# Side chain by side chain: a nanobody against an Rdx family protein

The target, an Rdx family protein from Chloroflexota: MTDIPLQAQKHTVSIEYCVPCDYSQQALAVSEALVRDYQHLIDRLEFVMGSKGTFDVTVDDTVIFSKAEQKRFPEDGEVLELFEKAMGRQVEKYPRD

The starting nanobody: QVQLVESGGGLVQAGGSLRLSCAASGFTISDKFGYWYRQAPGKEREWVAAIFPSYGSTRYADSVKGRFTISRDNAKNTVYLQMNSLKPEDTAVYYCNVIDVDLGRGLPSYWGQGTQVTVSA

Structure prediction before any mutation:
Amino acid sequence: MTDIPLQAQKHTVSIEYCVPCDYSQQALAVSEALVRDYQHLIDRLEFVMGSKGTFDVTVDDTVIFSKAEQKRFPEDGEVLELFEKAMGRQVEKYPRD
Amino acid sequence: QVQLVESGGGLVQAGGSLRLSCAASGFTISDKFGYWYRQAPGKEREWVAAIFPSYGSTRYADSVKGRFTISRDNAKNTVYLQMNSLKPEDTAVYYCNVIDVDLGRGLPSYWGQGTQVTVSA
């Protein structure tokens, strides 16, 4: 079993989504991608139960995806690559067999 | 300064092809997100295609899958949209969009002025 680096810098990720709109599927899909590949870089992952058509993904206080600004949901792998870019360095995915 | 310049639009008959270009200056596109959007008269702007940084993974709207191809030439600092099997429904102004991500500065986003594509029946 490969050890996870203890000194990895960790981040807070927040996913805010519109509950009355039932954007839960999109929120869960984004969270699954982030957790499976980068749980070792994430200190806290939060869902924020919002309203008014919101769908925002935030890292540390920086919004990295906003449906209001992009006028769409993220595509497969898009938030994952936005997270990778936000790290500002090359990052390794969580090791799996 | 930072600039995106689109070209390659025009009038084409249904079934035809066009290649759109989006040349970037003032920044390097290879490590950024490239997108094409389009806006038809009286409609909201809609996303068409994306190319992701590094290895160039691509994504497409369902309405253009199999007909359009987004690509990037890093040496020419240019994003392309090859549009094949064009339909009258593809008539729109096409916009290039490039996005970077920087914790602390947010999501820098750059847009071109757009290029008109008109597909006649």

Numbering runs sequentially along each chain. Every structure and outcome here was computed, not measured, with each change judged from its predicted interface.

The site centred on a target helix running from Glu78 to Ala86, flanked by a loop (Arg72, Glu75, Asp76) and strands (Val59, Thr62, Ile64). The binder's CDR1 lay along the helix, CDR2 spanned helix and loop, and CDR3 reached the strands. Each step began from the working design, the best so far.

## 1. Arg59→His and Leu103→Pro

Together, these changes were predicted to make binding far worse. The binder's Arg59 had hydrogen-bonded to the backbone of target Asp76, while Leu103 rested against target Val59, Thr62 and Ala86. The variant had no reliable pose, and either loss could have been responsible.

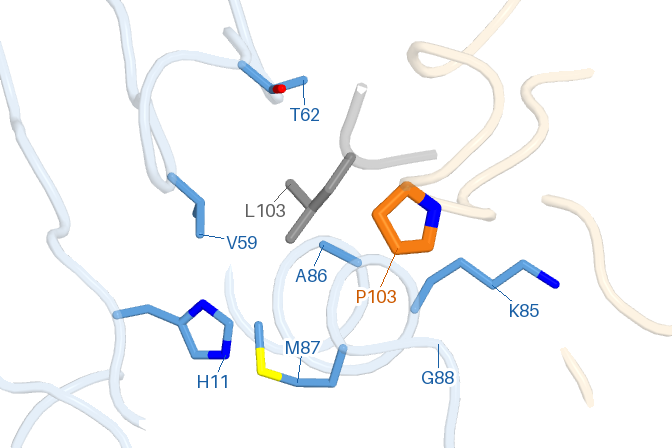
Leu103→Pro overlaid on the earlier pose near target Val59, Thr62 and Ala86, with the old side chain gray, the new one orange and target residues blue. The close-ups each come from a single predicted structure, whose polar contacts are dashed; the text follows the consensus of the predictions, so the two can differ.

## 2. Ile29→Asp and Gly34→Met

With these CDR1 changes installed, the binder was expected to be much inferior. Neither original residue had steady target contacts, and no dependable pose emerged. The new side chains may have disturbed the loop's own fold.

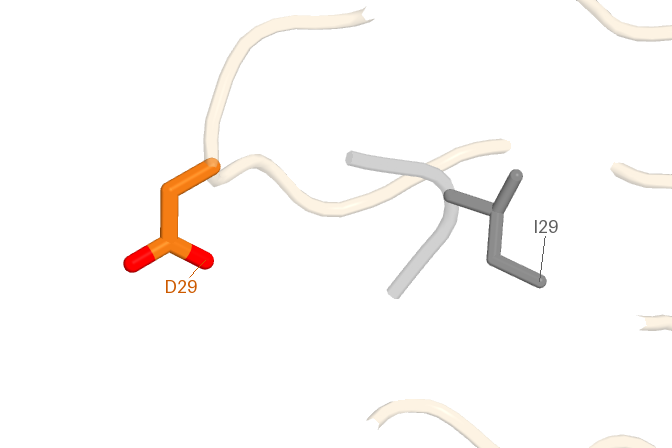
Ile29→Asp overlaid on the earlier pose, with no target residue close enough to draw.

## 3. Val101→Trp and Leu103→Val

In predicted binding, this CDR3 pair fell far below the working design. Val101 had nestled against target Leu82, Lys85 and Ala86. Enlarging it while shortening Leu103 plausibly spoiled a hydrophobic fit, though the resulting pose was too uncertain to tell.

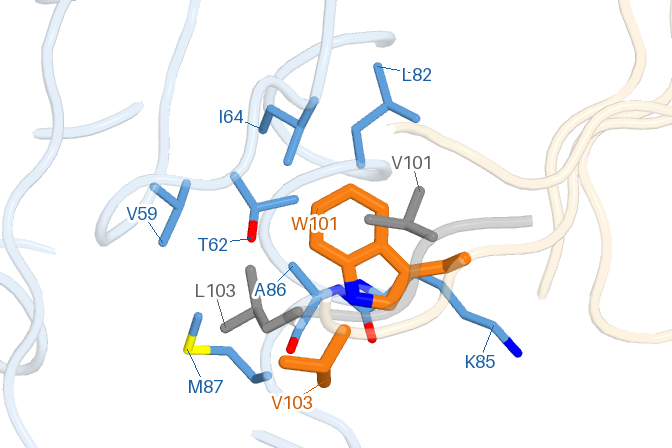
Val101→Trp and Leu103→Val overlaid on the earlier pose near target Val59, Leu82, Lys85 and Ala86.

## 4. Asp31→Ser and Arg59→Met

Against the working design, these changes likely lost heavily on binding. CDR1's Asp31 had formed a salt bridge with target Lys85, and CDR2's Arg59 had lain beside the acidic Glu75 and Asp76. Two complementary charges went at once, and no convincing pose remained.

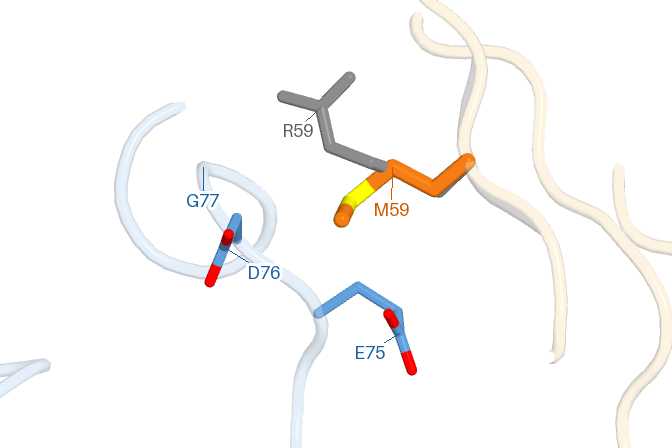
Arg59→Met overlaid on the earlier pose beside target Glu75, Asp76 and Gly77.

## 5. Pro53→Thr

This CDR2 change made the binder far weaker in the prediction. Proline had only grazed target Glu81, so contacts do not explain why the threonine variant lacked a trustworthy pose.

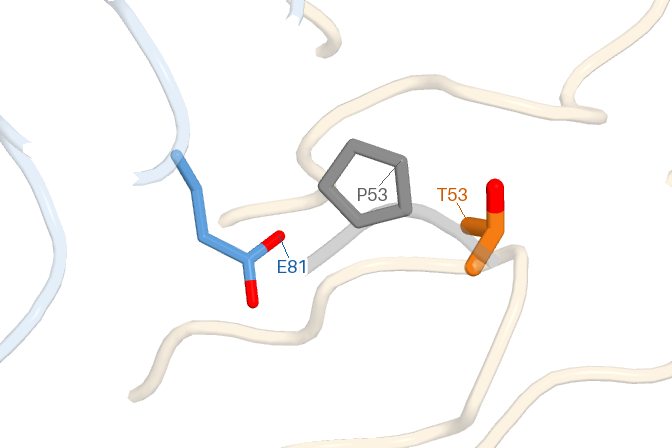
Pro53→Thr overlaid on the earlier pose near target Glu81.

## 6. Phe52→Lys

With lysine here, the binder was predicted to be much poorer, with no settled pose. CDR2's Phe52 had lain against target Gly77, Glu78 and Glu81. Despite the nearby acids, a flexible positive chain apparently could not replace a flat ring.

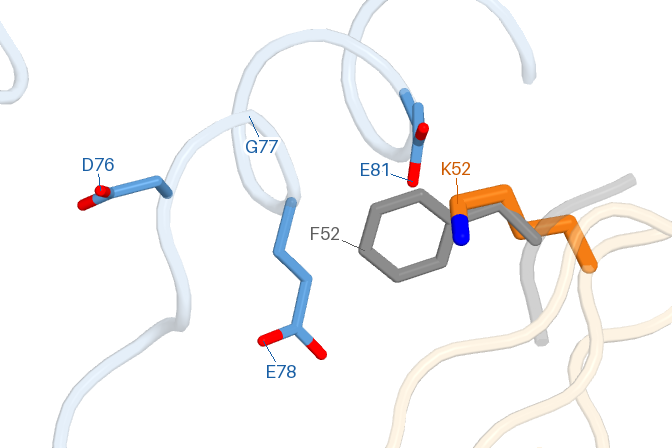
Phe52→Lys beside target Asp76, Gly77, Glu78 and Glu81.

## 7. Val101→Ile

For binding, isoleucine presumably left the design far behind. It added just one carbon where valine met target Leu82, Lys85 and Ala86, yet the pose became unreliable. That suggests a tightly fitted spot.

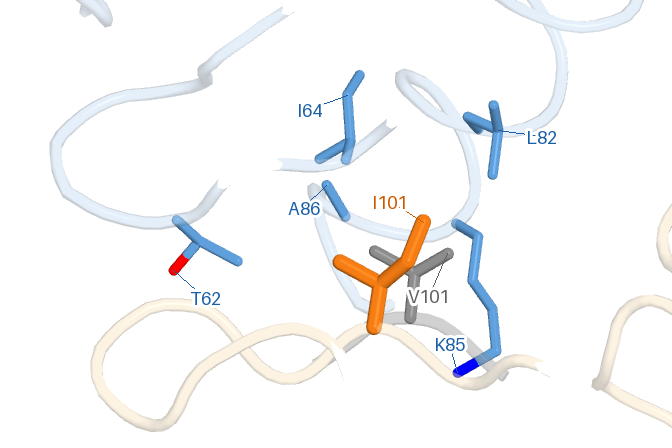
Val101→Ile among target Ile64, Leu82, Lys85 and Ala86.

## 8. Phe52→Tyr and Ser54→Arg

Against the working design, this CDR2 pair likely won on binding, and both changes were kept. Tyr52 preserved the ring's packing against target Glu78 and Glu81. Where serine had made no steady contact, Arg54 formed a salt bridge with target Glu84 and hydrogen bonds involving Glu81 and the Val91 backbone. A long cation suits this acidic surface, although neither change was tested alone.

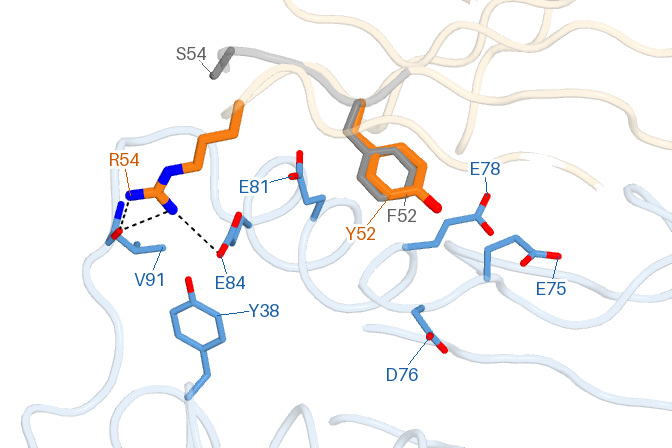
Phe52→Tyr and Ser54→Arg with target Glu78, Glu81, Glu84 and Val91.

## 9. Leu103→Ser

Serine at this CDR3 position was predicted to weaken binding sharply, leaving no credible pose. Leucine had covered target Val59, Thr62 and Ala86, a largely nonpolar patch that a small polar side chain probably could not fill.

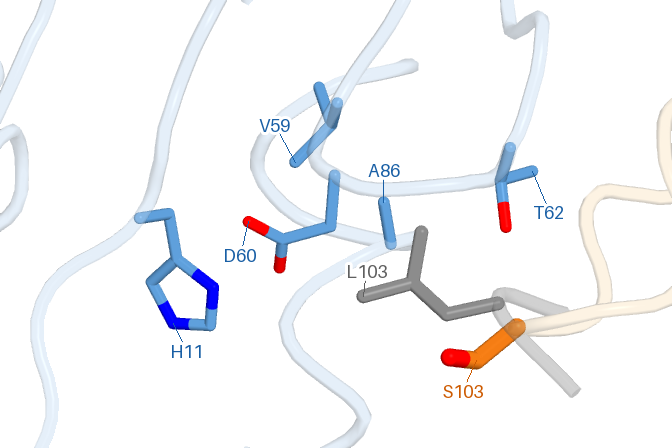
Leu103→Ser near target Val59, Thr62 and Ala86.

## 10. Val101→Pro and Gly106→Gln

Carrying these changes, the binder was expected to be far inferior, and its pose was unresolved. Val101 had touched target Ile64, Lys85 and Ala86, while Gly106 only brushed Thr62. Adding a proline and removing a glycine both restrict the backbone, which may have reshaped CDR3.

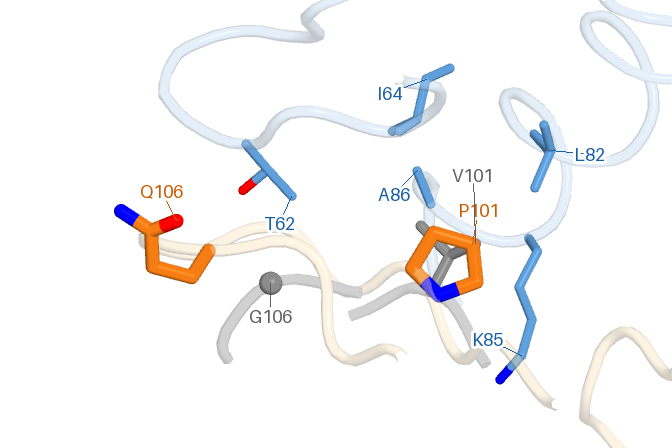
Val101→Pro and Gly106→Gln near target Thr62, Ile64, Lys85 and Ala86.

## 11. Pro108→Thr

In modelled binding, threonine surpassed the working design and was carried forward. Neither residue held a steady target contact. Elsewhere, the binder's Leu103 gained a backbone-to-backbone hydrogen bond with target Ala86, and Asp31 packed against target Lys85. Removing the proline perhaps let CDR3 settle differently.

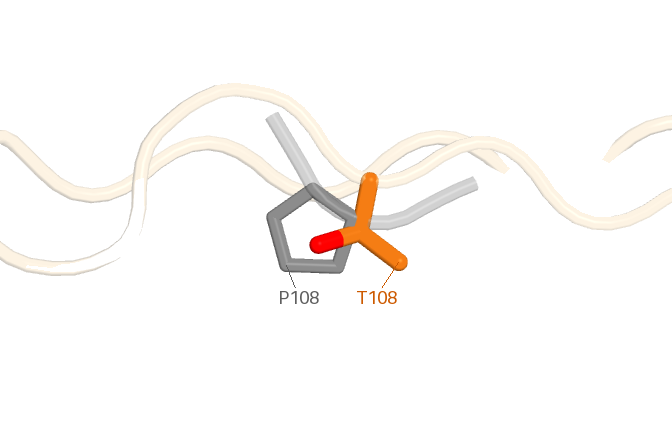
Pro108→Thr, with no target residue close enough to draw.

## 12. Tyr35→Val

Against the working design, valine likely lost by a wide margin. CDR1's Tyr35 had leaned on target Arg72 and hydrogen-bonded to Glu78, whereas valine barely reached Gln70. The binder's Arg54 also lost its bond to target Val91, and Leu107 its packing on Ile64, hinting at a wider shift.

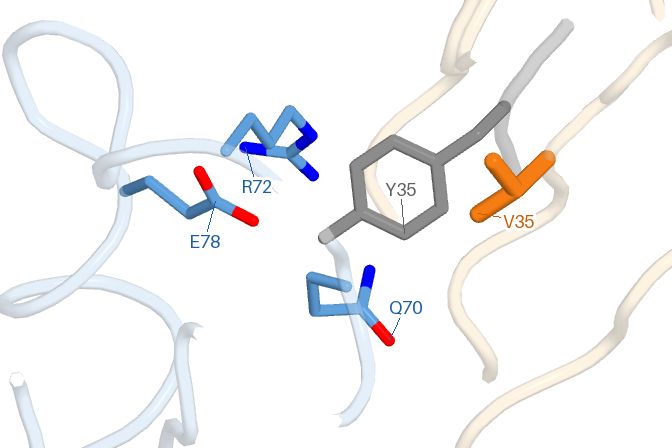
Tyr35→Val near target Gln70, Arg72 and Glu78.

## 13. Tyr52→Asn and Gly106→Ile

These changes were computed to make binding much worse, with no firm pose. Asparagine removed the ring lying against target Glu78 and Glu81, echoing step 6, but the bulky isoleucine near target Thr62 could also have contributed.

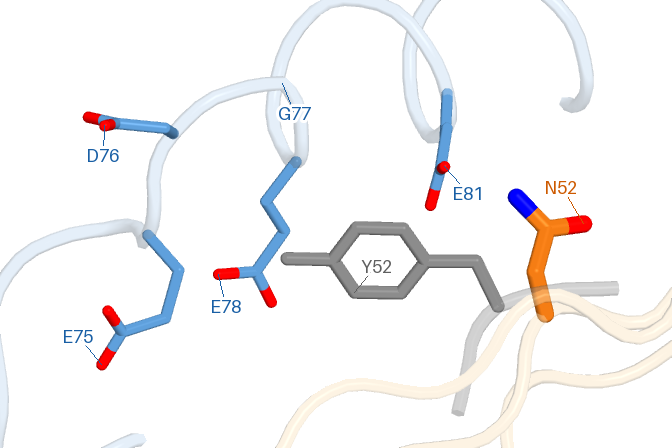
Tyr52→Asn near target Asp76, Glu78 and Glu81.

## 14. Arg59→Tyr and Gly106→Arg

With both installed, the binder was predicted to be far poorer and could not be placed reliably. Tyrosine removed the positive charge beside target Glu75 and Asp76, while arginine may have crowded CDR3 near target Thr62. Their effects could not be separated.

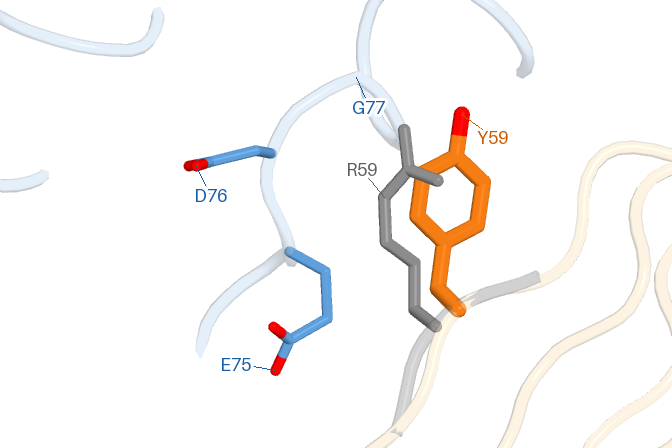
Arg59→Tyr beside target Glu75, Asp76 and Gly77.

## 15. Ile99→Val and Leu107→Arg

For binding, this CDR3 pair presumably beat the working design, and both changes stayed. Leu107 had packed against target Ile64; arginine instead lay along Val63, formed a salt bridge with Glu69 and hydrogen-bonded to Gln70. The smaller Val99 eased away from Gln70, possibly making room. The binder's Tyr52 also gained a hydrogen bond to the target's Asp76 backbone, while Leu103 let go of Thr62.

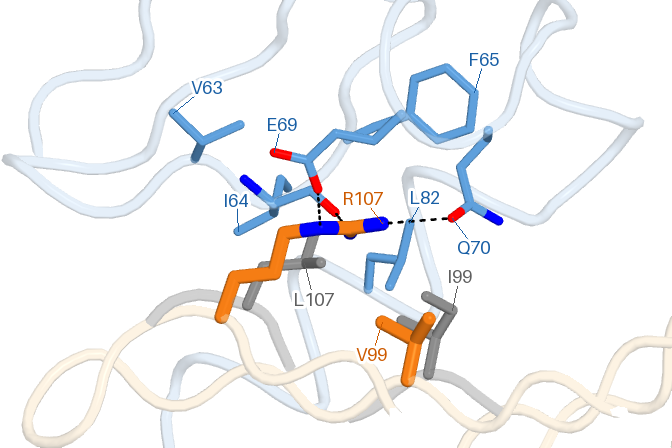
Leu107→Arg and Ile99→Val near target Val63, Ile64, Glu69 and Gln70.

## 16. Pro53→Trp and Ser57→Asn

Against the working design, these CDR2 changes likely tied on binding, and were not kept. Unlike proline, Trp53 hydrogen-bonded to target Glu81 and spread over Glu84 and Lys85; position 57 still only skimmed Glu81. Losses may have offset the gains, including Asp31's salt bridge to target Lys85 and hydrogen bonds from Tyr52 and Arg54. Proline was evidently not essential here.

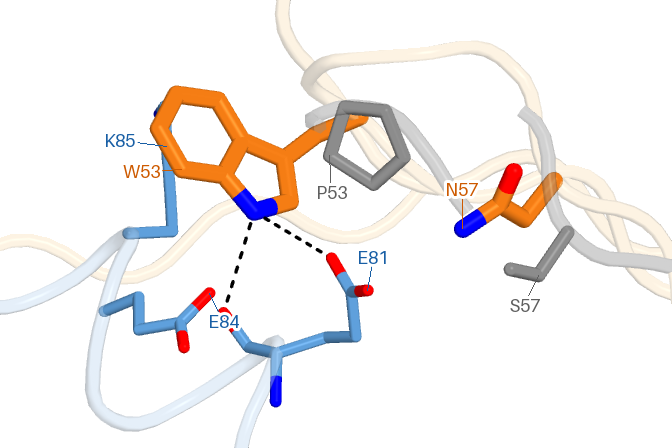
Pro53→Trp and Ser57→Asn near target Glu81, Glu84 and Lys85.

## 17. Phe33→Trp and Ser57→Leu

This pair was predicted to make binding far worse. CDR1's Trp33 met the same target residues as phenylalanine (Glu81, Leu82 and Lys85), while Leu57 made no steady contact. The larger ring may have displaced its neighbours: Tyr35 lost its packing against target Glu78, and Tyr37 and Tyr52 lost hydrogen bonds to target Arg72 and Asp76.

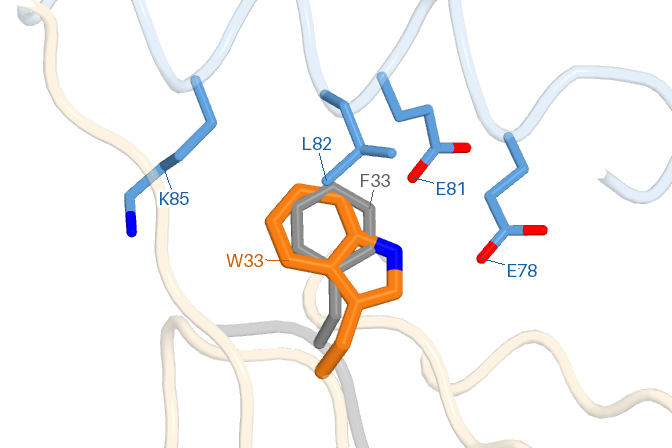
Phe33→Trp against target Glu78, Glu81, Leu82 and Lys85.

## 18. Tyr35→Leu

With leucine installed, the binder was expected to be roughly equivalent, so tyrosine stayed. Leucine gave up the hydrogen bond to target Glu78 and only grazed Gln70 and Arg72. New contacts, including Arg107 with target Ile64 and Ser109 with Glu69, may have compensated. Leucine perhaps filled the space better than valine had, although the working design had changed since then.

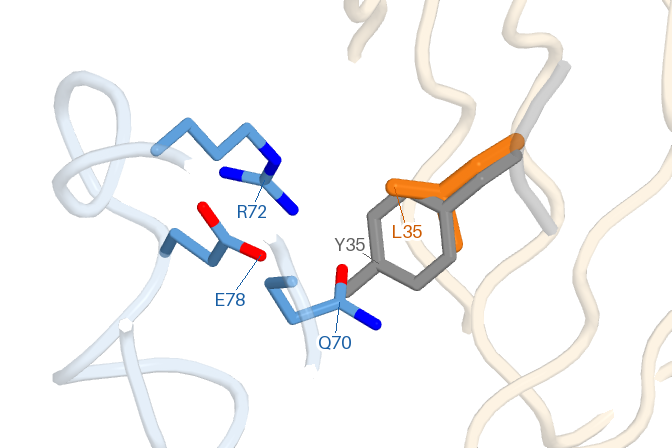
Tyr35→Leu near target Gln70, Arg72 and Glu78.

## 19. Tyr35→Gly and Arg54→Tyr

In predicted binding, these changes ranked far below the working design. Gly35 had no steady target contact, and Tyr54 traded arginine's links to target Glu81, Glu84 and Val91 for packing against Lys85. The binder's Asp31 also lost its salt bridge to that lysine.

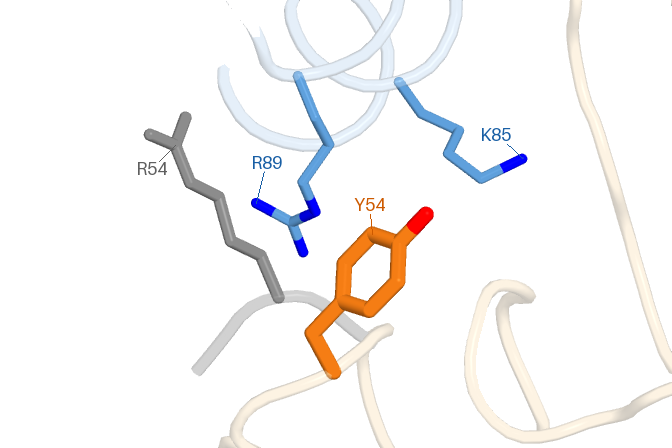
Arg54→Tyr near target Lys85 and Arg89, with the old binder overlaid on the new pose.

## What this target wants

The best design came from step 15. It carried Phe52→Tyr, Ser54→Arg, Ile99→Val, Leu107→Arg and Pro108→Thr, and was predicted to bind far better than the start, with a confidently modelled interface.

Its sequence: QVQLVESGGGLVQAGGSLRLSCAASGFTISDKFGYWYRQAPGKEREWVAAIYPRYGSTRYADSVKGRFTISRDNAKNTVYLQMNSLKPEDTAVYYCNVVDVDLGRGRTSYWGQGTQVTVSA

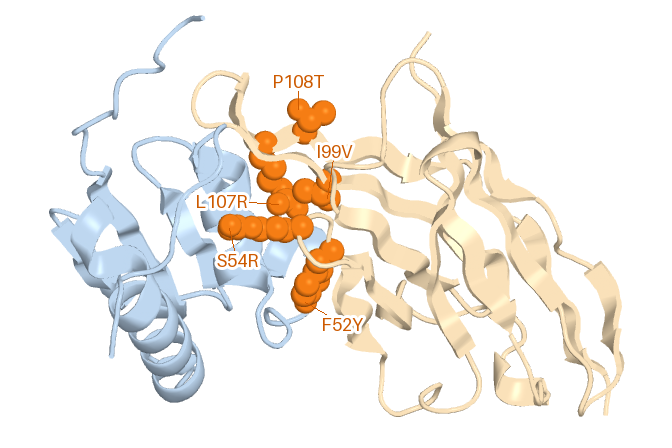
The final complex, with the target pale blue, the binder pale orange and side chains that differ from the start as orange spheres.

The predictions favor a closely fitted hydrophobic centre: the binder's Phe33 and Val101 against target Leu82 and Lys85, and Leu103 over target Val59 and Ala86. They favor an aromatic ring at binder position 52 and a sizeable side chain, tyrosine or leucine, at 35. Framework Tyr37 and Trp47 supported the side around target Arg72.

Around that centre, they favor matched charges: Arg54 for target Glu84, Arg107 for Glu69, Arg59 beside Glu75 and Asp76, and both Asp31 and Asp100 for Lys85. Threonine was preferred to proline at binder position 108, despite making no steady contact.

They argue against enlarging Val101, making Leu103 small and polar, removing the ring at 52, or placing valine at 35 or threonine at 53. Replacing Arg59 or Gly106 also always fared badly, though only ever alongside another change.